The target was a Toprim domain-containing protein from candidate division MSBL1.

Target sequence, possibly one domain of the protein: MLSSEALEEIEKILDEIRQISKEGTPIIVEGEKDEKSLRELDIKGPIYHISGNQKSTLNFLESLRGYEKVVVLTDFDQEGDKLARFSSKHLPKLGVDAELDLRKKLKKYVRKGVKDIEGLSKFFKREKLENSKDNSRVNQNP

Starting antibody Fv, with heavy (HC) and light (LC) chains each numbered sequentially: VH: QVQLVQSGAEVKKPGASVKVSCKAFGYTFTSSIVHWVRQAPGQGLEWVGWIHTKKGMTNYAQKFQGRVTMTRDTSISTAYMELSRLRSDDTAVYYCARPLPYSPKLAIWGQGTMVTVSS VL: DIQMTQSPSSVSASVGDRVTIACRASESIIRHLNWYQQRPGKAPQLLIYAASYLQSGVPSRFSGSGSGTDFTLTINSLQPEDFATYYCQQSVGGTFTFGGGTKLEIK

Here is the predicted structure of the unmutated complex.
Amino acid sequence: MLSSEALEEIEKILDEIRQISKEGTPIIVEGEKDEKSLRELDIKGPIYHISGNQKSTLNFLESLRGYEKVVVLTDFDQEGDKLARFSSKHLPKLGVDAELDLRKKLKKYVRKGVKDIEGLSKFFKREKLENSKDNSRVNQNP
Amino acid sequence: QVQLVQSGAEVKKPGASVKVSCKAFGYTFTSSIVHWVRQAPGQGLEWVGWIHTKKGMTNYAQKFQGRVTMTRDTSISTAYMELSRLRSDDTAVYYCARPLPYSPKLAIWGQGTMVTVSS
Amino acid sequence: DIQMTQSPSSVSASVGDRVTIACRASESIIRHLNWYQQRPGKAPQLLIYAASYLQSGVPSRFSGSGSGTDFTLTINSLQPEDFATYYCQQSVGGTFTFGGGTKLEIK
Repeated sequence: MLSSEALEEIEKILDEIRQISKEGTPIIVEGEKDEKSLRELDIKGPIYHISGNQKSTLNFLESLRGYEKVVVLTDFDQEGDKLARFSSKHLPKLGVDAELDLRKKLKKYVRKGVKDIEGLSKFFKREKLENSKDNSRVNQNP
Repeated sequence: QVQLVQSGAEVKKPGASVKVSCKAFGYTFTSSIVHWVRQAPGQGLEWVGWIHTKKGMTNYAQKFQGRVTMTRDTSISTAYMELSRLRSDDTAVYYCARPLPYSPKLAIWGQGTMVTVSS
Repeated sequence: DIQMTQSPSSVSASVGDRVTIACRASESIIRHLNWYQQRPGKAPQLLIYAASYLQSGVPSRFSGSGSGTDFTLTINSLQPEDFATYYCQQSVGGTFTFGGGTKLEIK
């Protein structure tokens, strides 16, 4: 269960992602279900899937040439970490700035409760509901 | 305000070269890729290439490989496109354009530079 | 380079009509497709990016759809200012290719 302070920080991170996405900066995720989760969190800009139509991860990253910046939101597990590191190594060679800090900040708060982007929307909404219940109990007296 | 201001019209003979400039205002020049797009009279848009202003990396349309050179001078926030061995079918308006931040959507365009190639 | 085919090359329509313009890529471009409007004597203006996202300040009567190889620009309830030439453009792999354009003329 997340504290009120942690939930506030997650909301700030999501707001930053929402704003960057609204400006047209693409987000890369592993698959279609990850995109669905982000759409449920009101992220409305372009989202591209690493596991989409490309032959390899490197071919996928090469398709992003011409972008100035991308936001990397791979899963919070070991494989997601490997994909994030691979992206951070290769995107600059293609002239693309890889935004990884937002993923790192988000992972810090959520990794005990969710391992993937696919589950992020449900996890955050559940934690917000539970936090609202706890605030009511605290206000009523311990 | 963000804008791109291009050099003036050019008249050239076949076989010559032309160098068009594109000066950036209202933003950090090295934060954005600059594209070049041309349009022959009465014709459609044709992408020529782009230059990464910070790193100097370029990518050219296959049709222009070997004839086009894109450069920039970051000290004066200016991109350049040089097209060599000009032919009459290179007569066109040449636009520079940049994406809005962080996306390859060309939202800011220069006013265009008419290059006329005639004998 | 990826070839982009637009159809029709021209269309005649009246104010209030619905118009659909098609764009086809020679190979999959996923959703890396933009749409531009160009009025006579003016530089092109961005309408839609990443196949379906409306650029800021563009009226909601414009919409885009499609993925892979087949894409559509739709203009609902044409206005006098919509009579222009429309271009699709792909941006996969750092190359940019425009379609041949569709001229929308007043009937």

Every structure and every change in binding described here was predicted computationally rather than measured.

Round 1 combined HC K105R with LC S91D. HC Lys105 hydrogen-bonded to the backbone of target Glu23, while LC Ser91 only grazed target Ser63 and Arg65. The predicted effect was much weaker binding, so the starting design remained the reference, the best design so far and the basis for the next round. The variant could not be placed reliably on the target, and neither substitution could be singled out as the cause.

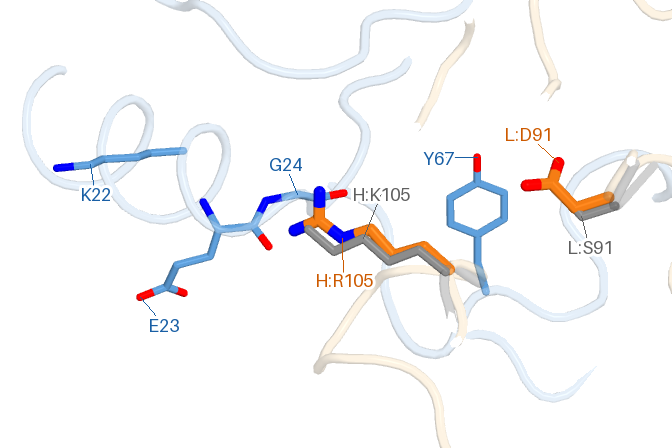
LC S91D and HC K105R are overlaid on the reference pose, with old side chains gray, new ones orange, and target Lys22, Glu23, Gly24 and Tyr67 blue. Here and below, any dashes link polar atoms that lie close in one sampled model; the text goes by what most predictions agree on, which may be fewer bonds.

Round 2 paired HC S31Q with LC I30L. HC Ser31 lightly touched target Glu68, and LC Ile30 brushed target Tyr48, Asn53 and Gln54. With these substitutions, the modelled complex held together about as before, and the reference was retained. The glutamine still skimmed target Glu68 and the leucine target Gln54, suggesting that similar chemistry at such marginal contacts changed little.

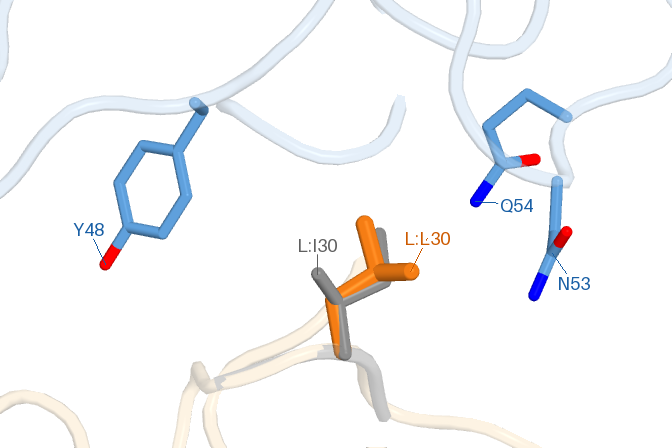
LC I30L is shown beside target Tyr48, Asn53 and Gln54.

Round 3 introduced HC H52L and LC G93Q. HC His52 lay against target Gly95 and hydrogen-bonded to its backbone, while LC Gly93 shared a backbone hydrogen bond with target Ser63. Relative to the reference, the variant was predicted to be a far poorer binder and was dropped. No dependable pose emerged. Leucine cannot supply histidine's side-chain hydrogen bond, and glutamine restricts a backbone more than glycine does, so either could have contributed.

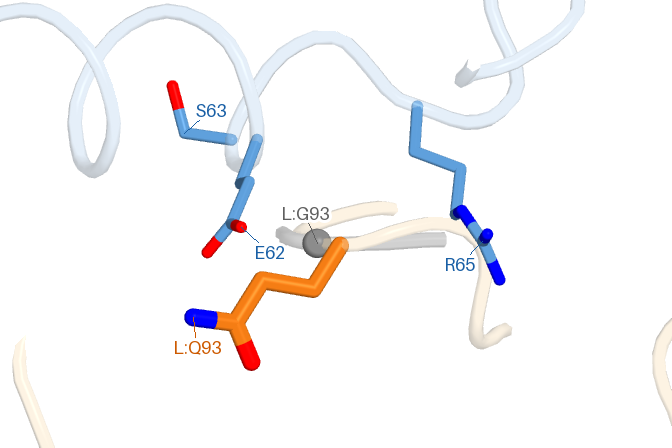
LC G93Q is shown with target Glu62, Ser63 and Arg65.

Round 4 replaced two aromatic residues through HC W50L and LC Y53Q. HC Trp50 rested on target Gly66. LC Tyr53 lay along target Lys44, Gly45 and Pro46, hydrogen-bonding to target Arg39 and the Gly45 backbone. The expected effect was neither stronger nor weaker binding, and the reference stood. The leucine made no lasting contact, the glutamine kept only target Gly45, and LC Gly94 lost its backbone bond to target Arg65. New packing of LC Val92 against target Ser63 and LC Phe96 against target Gly66 may have compensated.

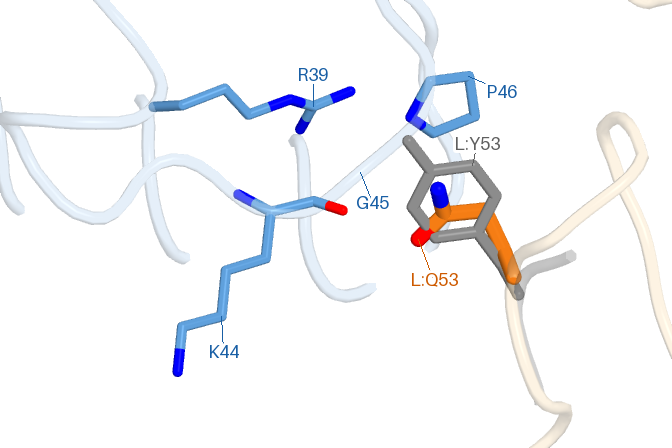
LC Y53Q appears beside target Arg39, Lys44, Gly45 and Pro46.

Round 5 tested LC G94Y alone, at a glycine whose backbone hydrogen-bonded to that of target Arg65. Owing to this substitution, the complex was predicted to weaken greatly, and the glycine stayed. The variant had no well-defined binding position. Plausibly, the loop either lacked room for a ring or needed a conformation that glycine adopts more easily.

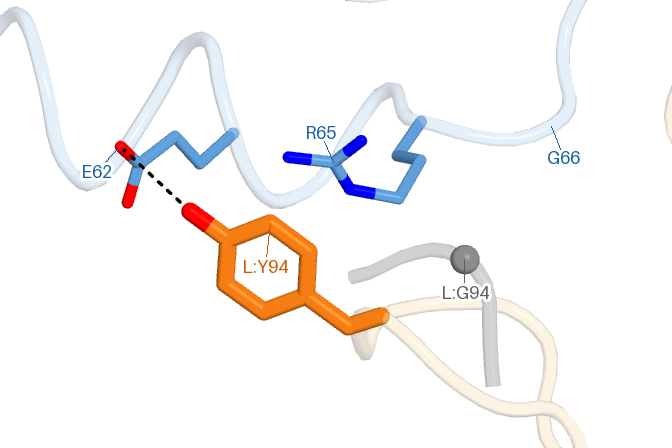
LC G94Y is drawn with target Glu62, Arg65 and Gly66.

Round 6 brought together HC S32K and HC K54I. HC Ser32 hydrogen-bonded to target Glu68, whereas HC Lys54 had no persistent partner on the target. The pair made the antibody a better predicted binder, and this variant became the reference. HC Lys32 bonded to target Glu68 through its backbone, HC Ser31 gained a hydrogen bond to the same glutamate, and HC His52 lost its bond to target Gly95. HC Ile54 still made no steady contact. A positive charge near an acidic residue may have helped, although the two substitutions were not separated.

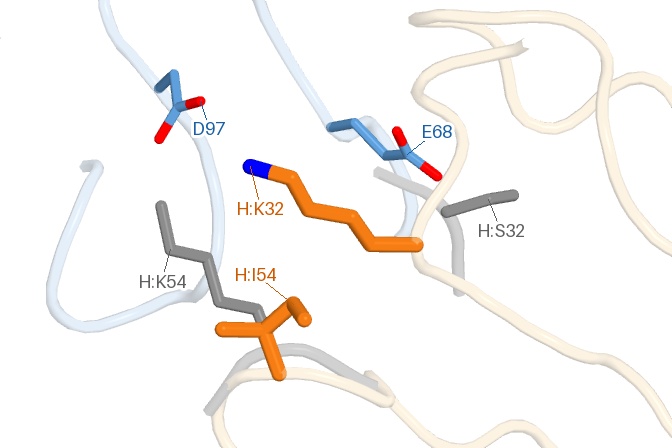
HC S32K and HC K54I are shown with target Glu68 and Asp97.

Round 7 made the single substitution HC I33F. The isoleucine packed against target Gly66 and Glu68 and bonded to the latter through its backbone. The computed effect was stronger binding, and the phenylalanine was carried forward. It preserved those contacts, while HC Lys32 gained packing against target Glu68 and HC His52 recovered its bond to target Gly95. A glycine leaves the target backbone exposed, and a broad, flat ring probably covered that surface better than a branched side chain.

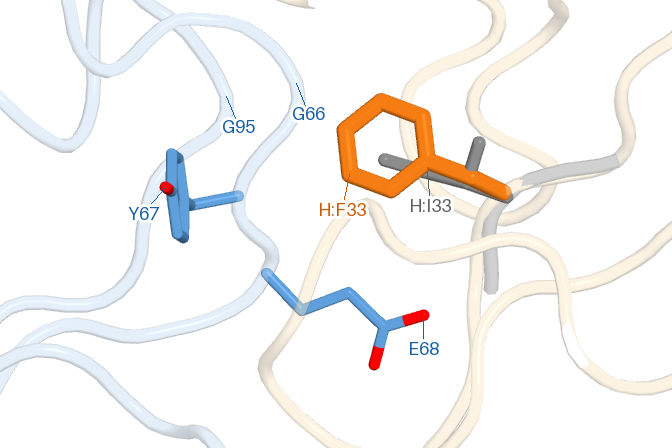
HC I33F is shown among target Gly66, Tyr67, Glu68 and Gly95.

Round 8 combined HC S31N with LC Y53Q. HC Ser31 bonded to target Glu68 through both backbone and side chain. LC Tyr53 covered target Gly45 and Pro46, with hydrogen bonds to target Arg39 and Gly45. Owing to the pair, the modelled complex weakened, and neither was kept. The asparagine retained only the side-chain bond, and the glutamine kept the packing but bonded instead to the backbone of target Lys44. HC Phe33 also lost its backbone bond to target Glu68, although LC Arg31 gained a salt bridge to target Glu35. Since LC Y53Q had been tolerated in round 4, disturbance around target Glu68 was a possible cause, but the backgrounds differed.

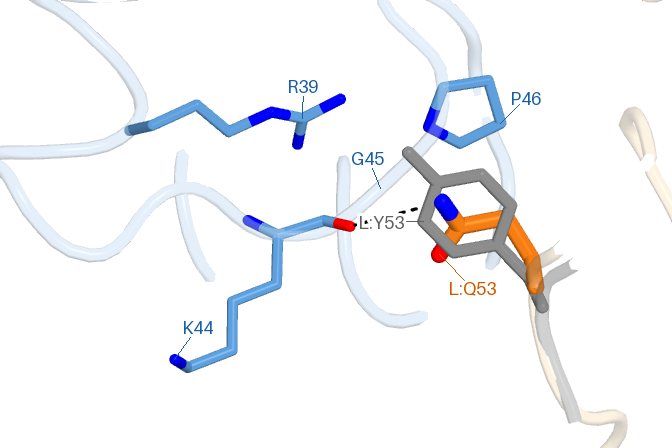
LC Y53Q is drawn with target Arg39, Lys44, Gly45 and Pro46.

Round 9 introduced LC R31W and LC G93D. LC Arg31 bonded to the backbone of target Ile47 but sat near the like charge of target Arg39, and LC Gly93 held its backbone bond to target Ser63. Compared with the reference, the result was a much poorer predicted binder and was set aside. The tryptophan settled against target Tyr48 and His49, but the aspartate made only glancing contacts. Both original hydrogen bonds disappeared, along with HC bonds to target Glu23, Glu68 and Gly95, which suggested a shift across the whole interface.

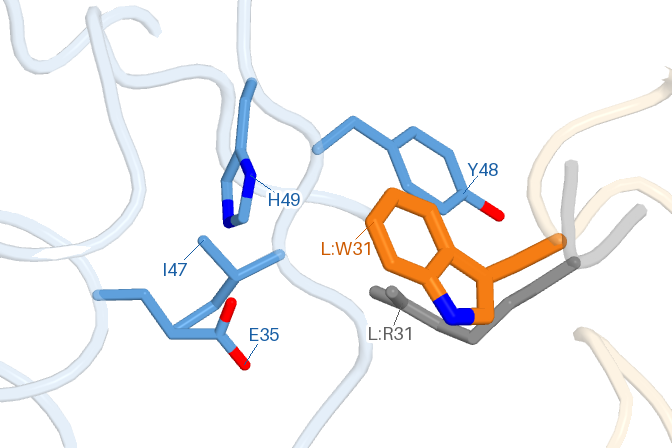
LC R31W appears with target Glu35, Ile47, Tyr48 and His49.

Round 10 paired HC P104N with LC V92W. HC Pro104 rested against target Tyr67, and LC Val92 scarcely reached target Ser63. The predicted effect was stronger binding, and both substitutions entered the reference. The asparagine kept the contact with target Tyr67, while the tryptophan now packed against target Ser63. LC Arg31 was no longer close to target Arg39, although HC Ser31 and HC Phe33 each lost a bond to target Glu68. Added packing and reduced repulsion may have outweighed those losses, but the credit could not be divided.

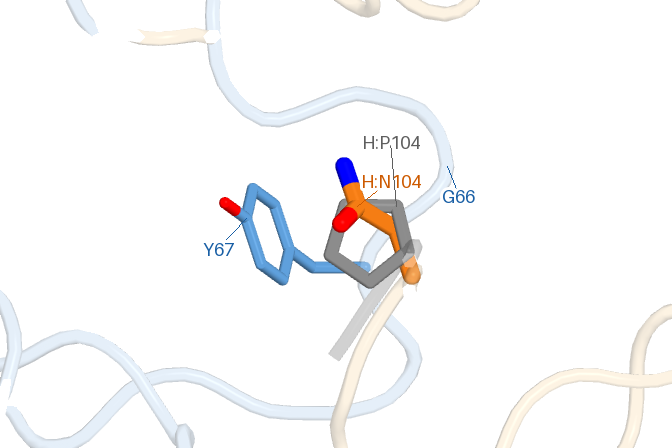
HC P104N is shown beside target Gly66 and Tyr67.

Round 11 combined HC K105R with LC Y53F. HC Lys105 bonded to the backbone of target Glu23, and LC Tyr53 bonded to target Arg39 while covering target Gly45 and Pro46. Owing to these substitutions, the computed complex strengthened, and the variant became the reference. The arginine kept the backbone bond, and the phenylalanine kept the packing without the bond to target Arg39. These contacts did not explain the gain. The result did suggest that the tyrosine hydroxyl was dispensable and that LC S91D had been the likelier problem in round 1.

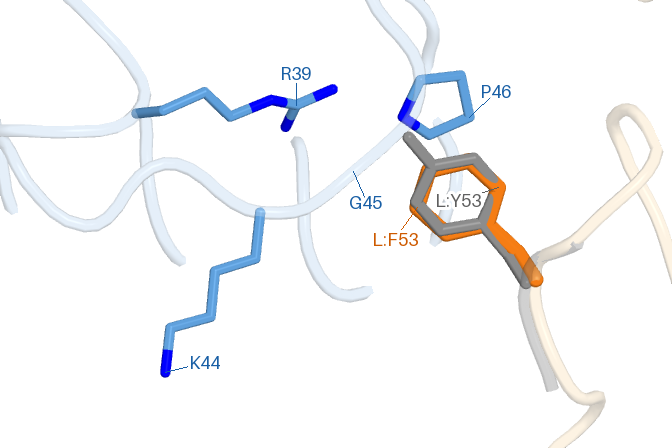
LC Y53F is shown with target Arg39, Lys44, Gly45 and Pro46.

Round 12 tested HC T30K, at a threonine that only brushed target Glu68. Relative to the reference, the variant was predicted to be an equivalent binder and was not adopted. The lysine likewise just grazed target Glu68, and HC Phe33 lost a contact with target Tyr67. The position was probably too peripheral for an added charge to matter.

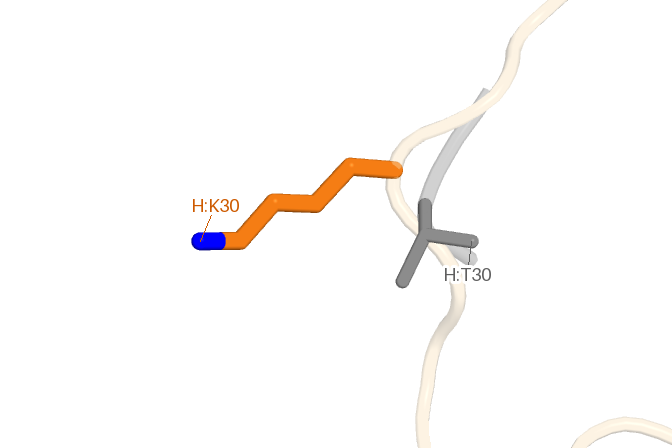
HC T30K is shown with no target residue near enough to draw.

Round 13 introduced HC Y102L and HC N104W. HC Tyr102 packed against target Thr25, Glu68 and Lys69, with a backbone bond to the glutamate, and HC Asn104 touched target Tyr67. The expected effect was far weaker binding, so the reference was unchanged. The leucine made backbone bonds to target Thr25 and Glu68 but packed only against target Lys69, while the tryptophan spread over target Gly66 and Tyr67. HC Phe33 and HC His52 both lost packing. Removing one ring, crowding neighbors with another, or both may have been responsible.

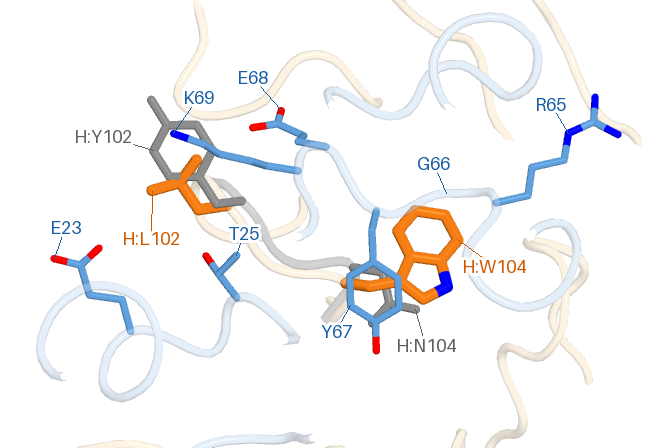
HC Y102L and HC N104W are drawn with target residues including Thr25, Gly66, Tyr67, Glu68 and Lys69.

Round 14 made HC N104T alone, replacing the asparagine that lay against target Tyr67. Owing to this substitution, the modelled complex weakened sharply, and the asparagine stayed. The threonine still packed against target Tyr67, so the contacts offered no explanation. Its branching next to the backbone may have suited the loop poorly.

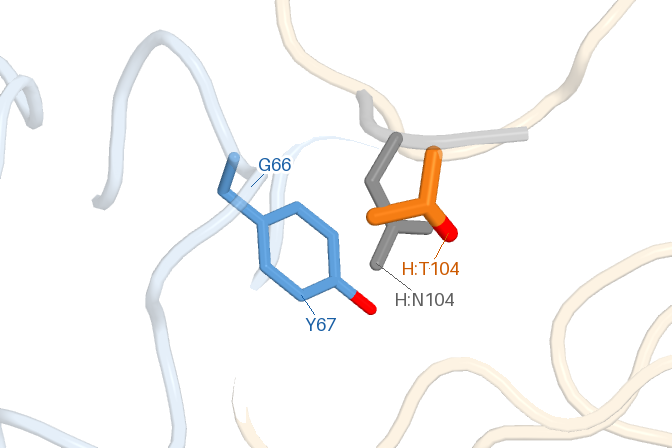
HC N104T appears beside target Gly66 and Tyr67.

Round 15 paired LC R31L with LC F53T. LC Arg31 bonded to the backbone of target Ile47, and LC Phe53 covered target Gly45 and Pro46. Against the reference, the pair made a far poorer predicted binder and was discarded. The leucine merely skimmed target Tyr48, and the threonine made no stable contact. Both side chains were probably too short to hold this stretch of the target, and leucine could not replace the hydrogen bond.

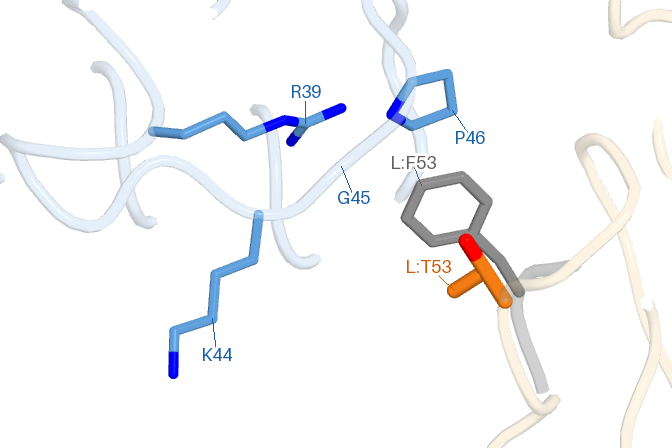
LC F53T is drawn beside target Arg39, Lys44, Gly45 and Pro46.

Round 16 combined LC F53I with LC G94I. LC Phe53 lay on target Gly45 and Pro46, and LC Gly94 shared a backbone bond with target Arg65. The computed effect was much weaker binding, and the reference was retained. LC Ile53 preserved the packing, but LC Ile94 hardly touched target Arg65. The backbone bonds from LC Gly93 to target Ser63 and from HC Tyr102 to target Glu68 also vanished. Taken with round 5, this pointed to replacement of the glycine as the likelier cause.

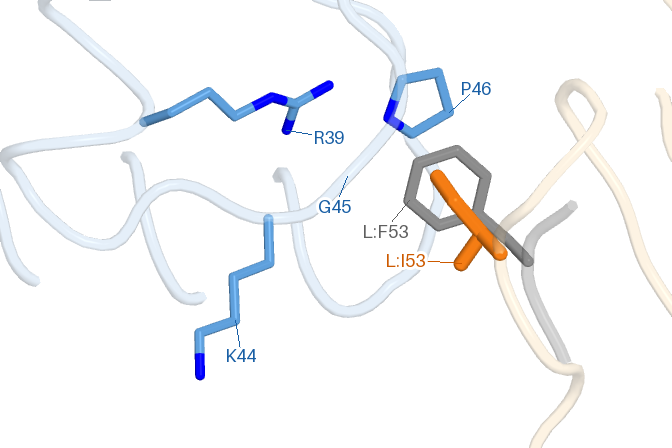
LC F53I appears with target Arg39, Lys44, Gly45 and Pro46.

The best design was that of round 11, which was predicted to bind far better than the starting antibody. It carried HC S32K, I33F, K54I, P104N and K105R, together with LC Y53F and V92W.

Final sequence: VH: QVQLVQSGAEVKKPGASVKVSCKAFGYTFTSKFVHWVRQAPGQGLEWVGWIHTIKGMTNYAQKFQGRVTMTRDTSISTAYMELSRLRSDDTAVYYCARPLPYSNRLAIWGQGTMVTVSS VL: DIQMTQSPSSVSASVGDRVTIACRASESIIRHLNWYQQRPGKAPQLLIYAASFLQSGVPSRFSGSGSGTDFTLTINSLQPEDFATYYCQQSWGGTFTFGGGTKLEIK

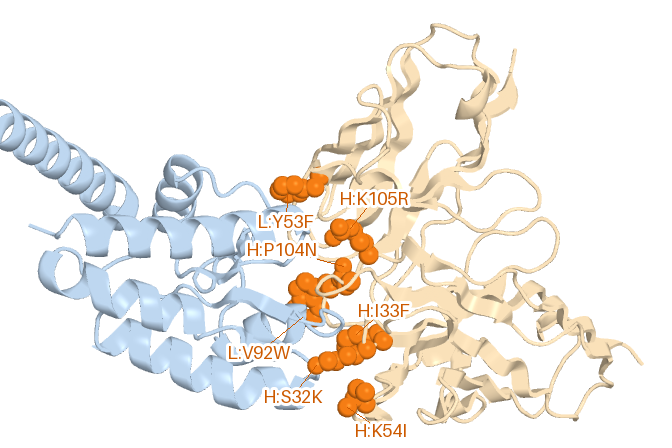
The whole final complex is shown with the target pale blue, the binder pale orange, and side chains that differ from the start as orange spheres.

Overall, the predictions favored aromatic packing combined with hydrogen bonds to the target backbone. Around target Gly66 to Lys69, they favored rings at HC Phe33 and HC Tyr102, with HC I33F the only gain traced to a single substitution. Nearby, HC Lys32 contacted target Glu68 and formed a salt bridge with target Asp97 in the final model, while HC Asn104 lay against target Tyr67. The favored light chain placed LC Phe53 over target Gly45 and Pro46, and LC Trp92 against target Asn59 and Ser63. Long, basic side chains at HC Lys55, HC Arg105 and LC Arg31 reached the backbone of target Pro92, Glu23 and Ile47, respectively.

The predictions also favored keeping LC Gly93 and Gly94, whose backbones paired with those of target Ser63 and Arg65. Every variant that replaced either fared far worse. The clearest choices to avoid were tyrosine at LC position 94 and threonine at HC position 104, each tested alone. Paired substitutions argued less firmly against aspartate at LC position 91, a hydrophobic replacement for LC Arg31, and leucine in place of HC His52 or HC Tyr102.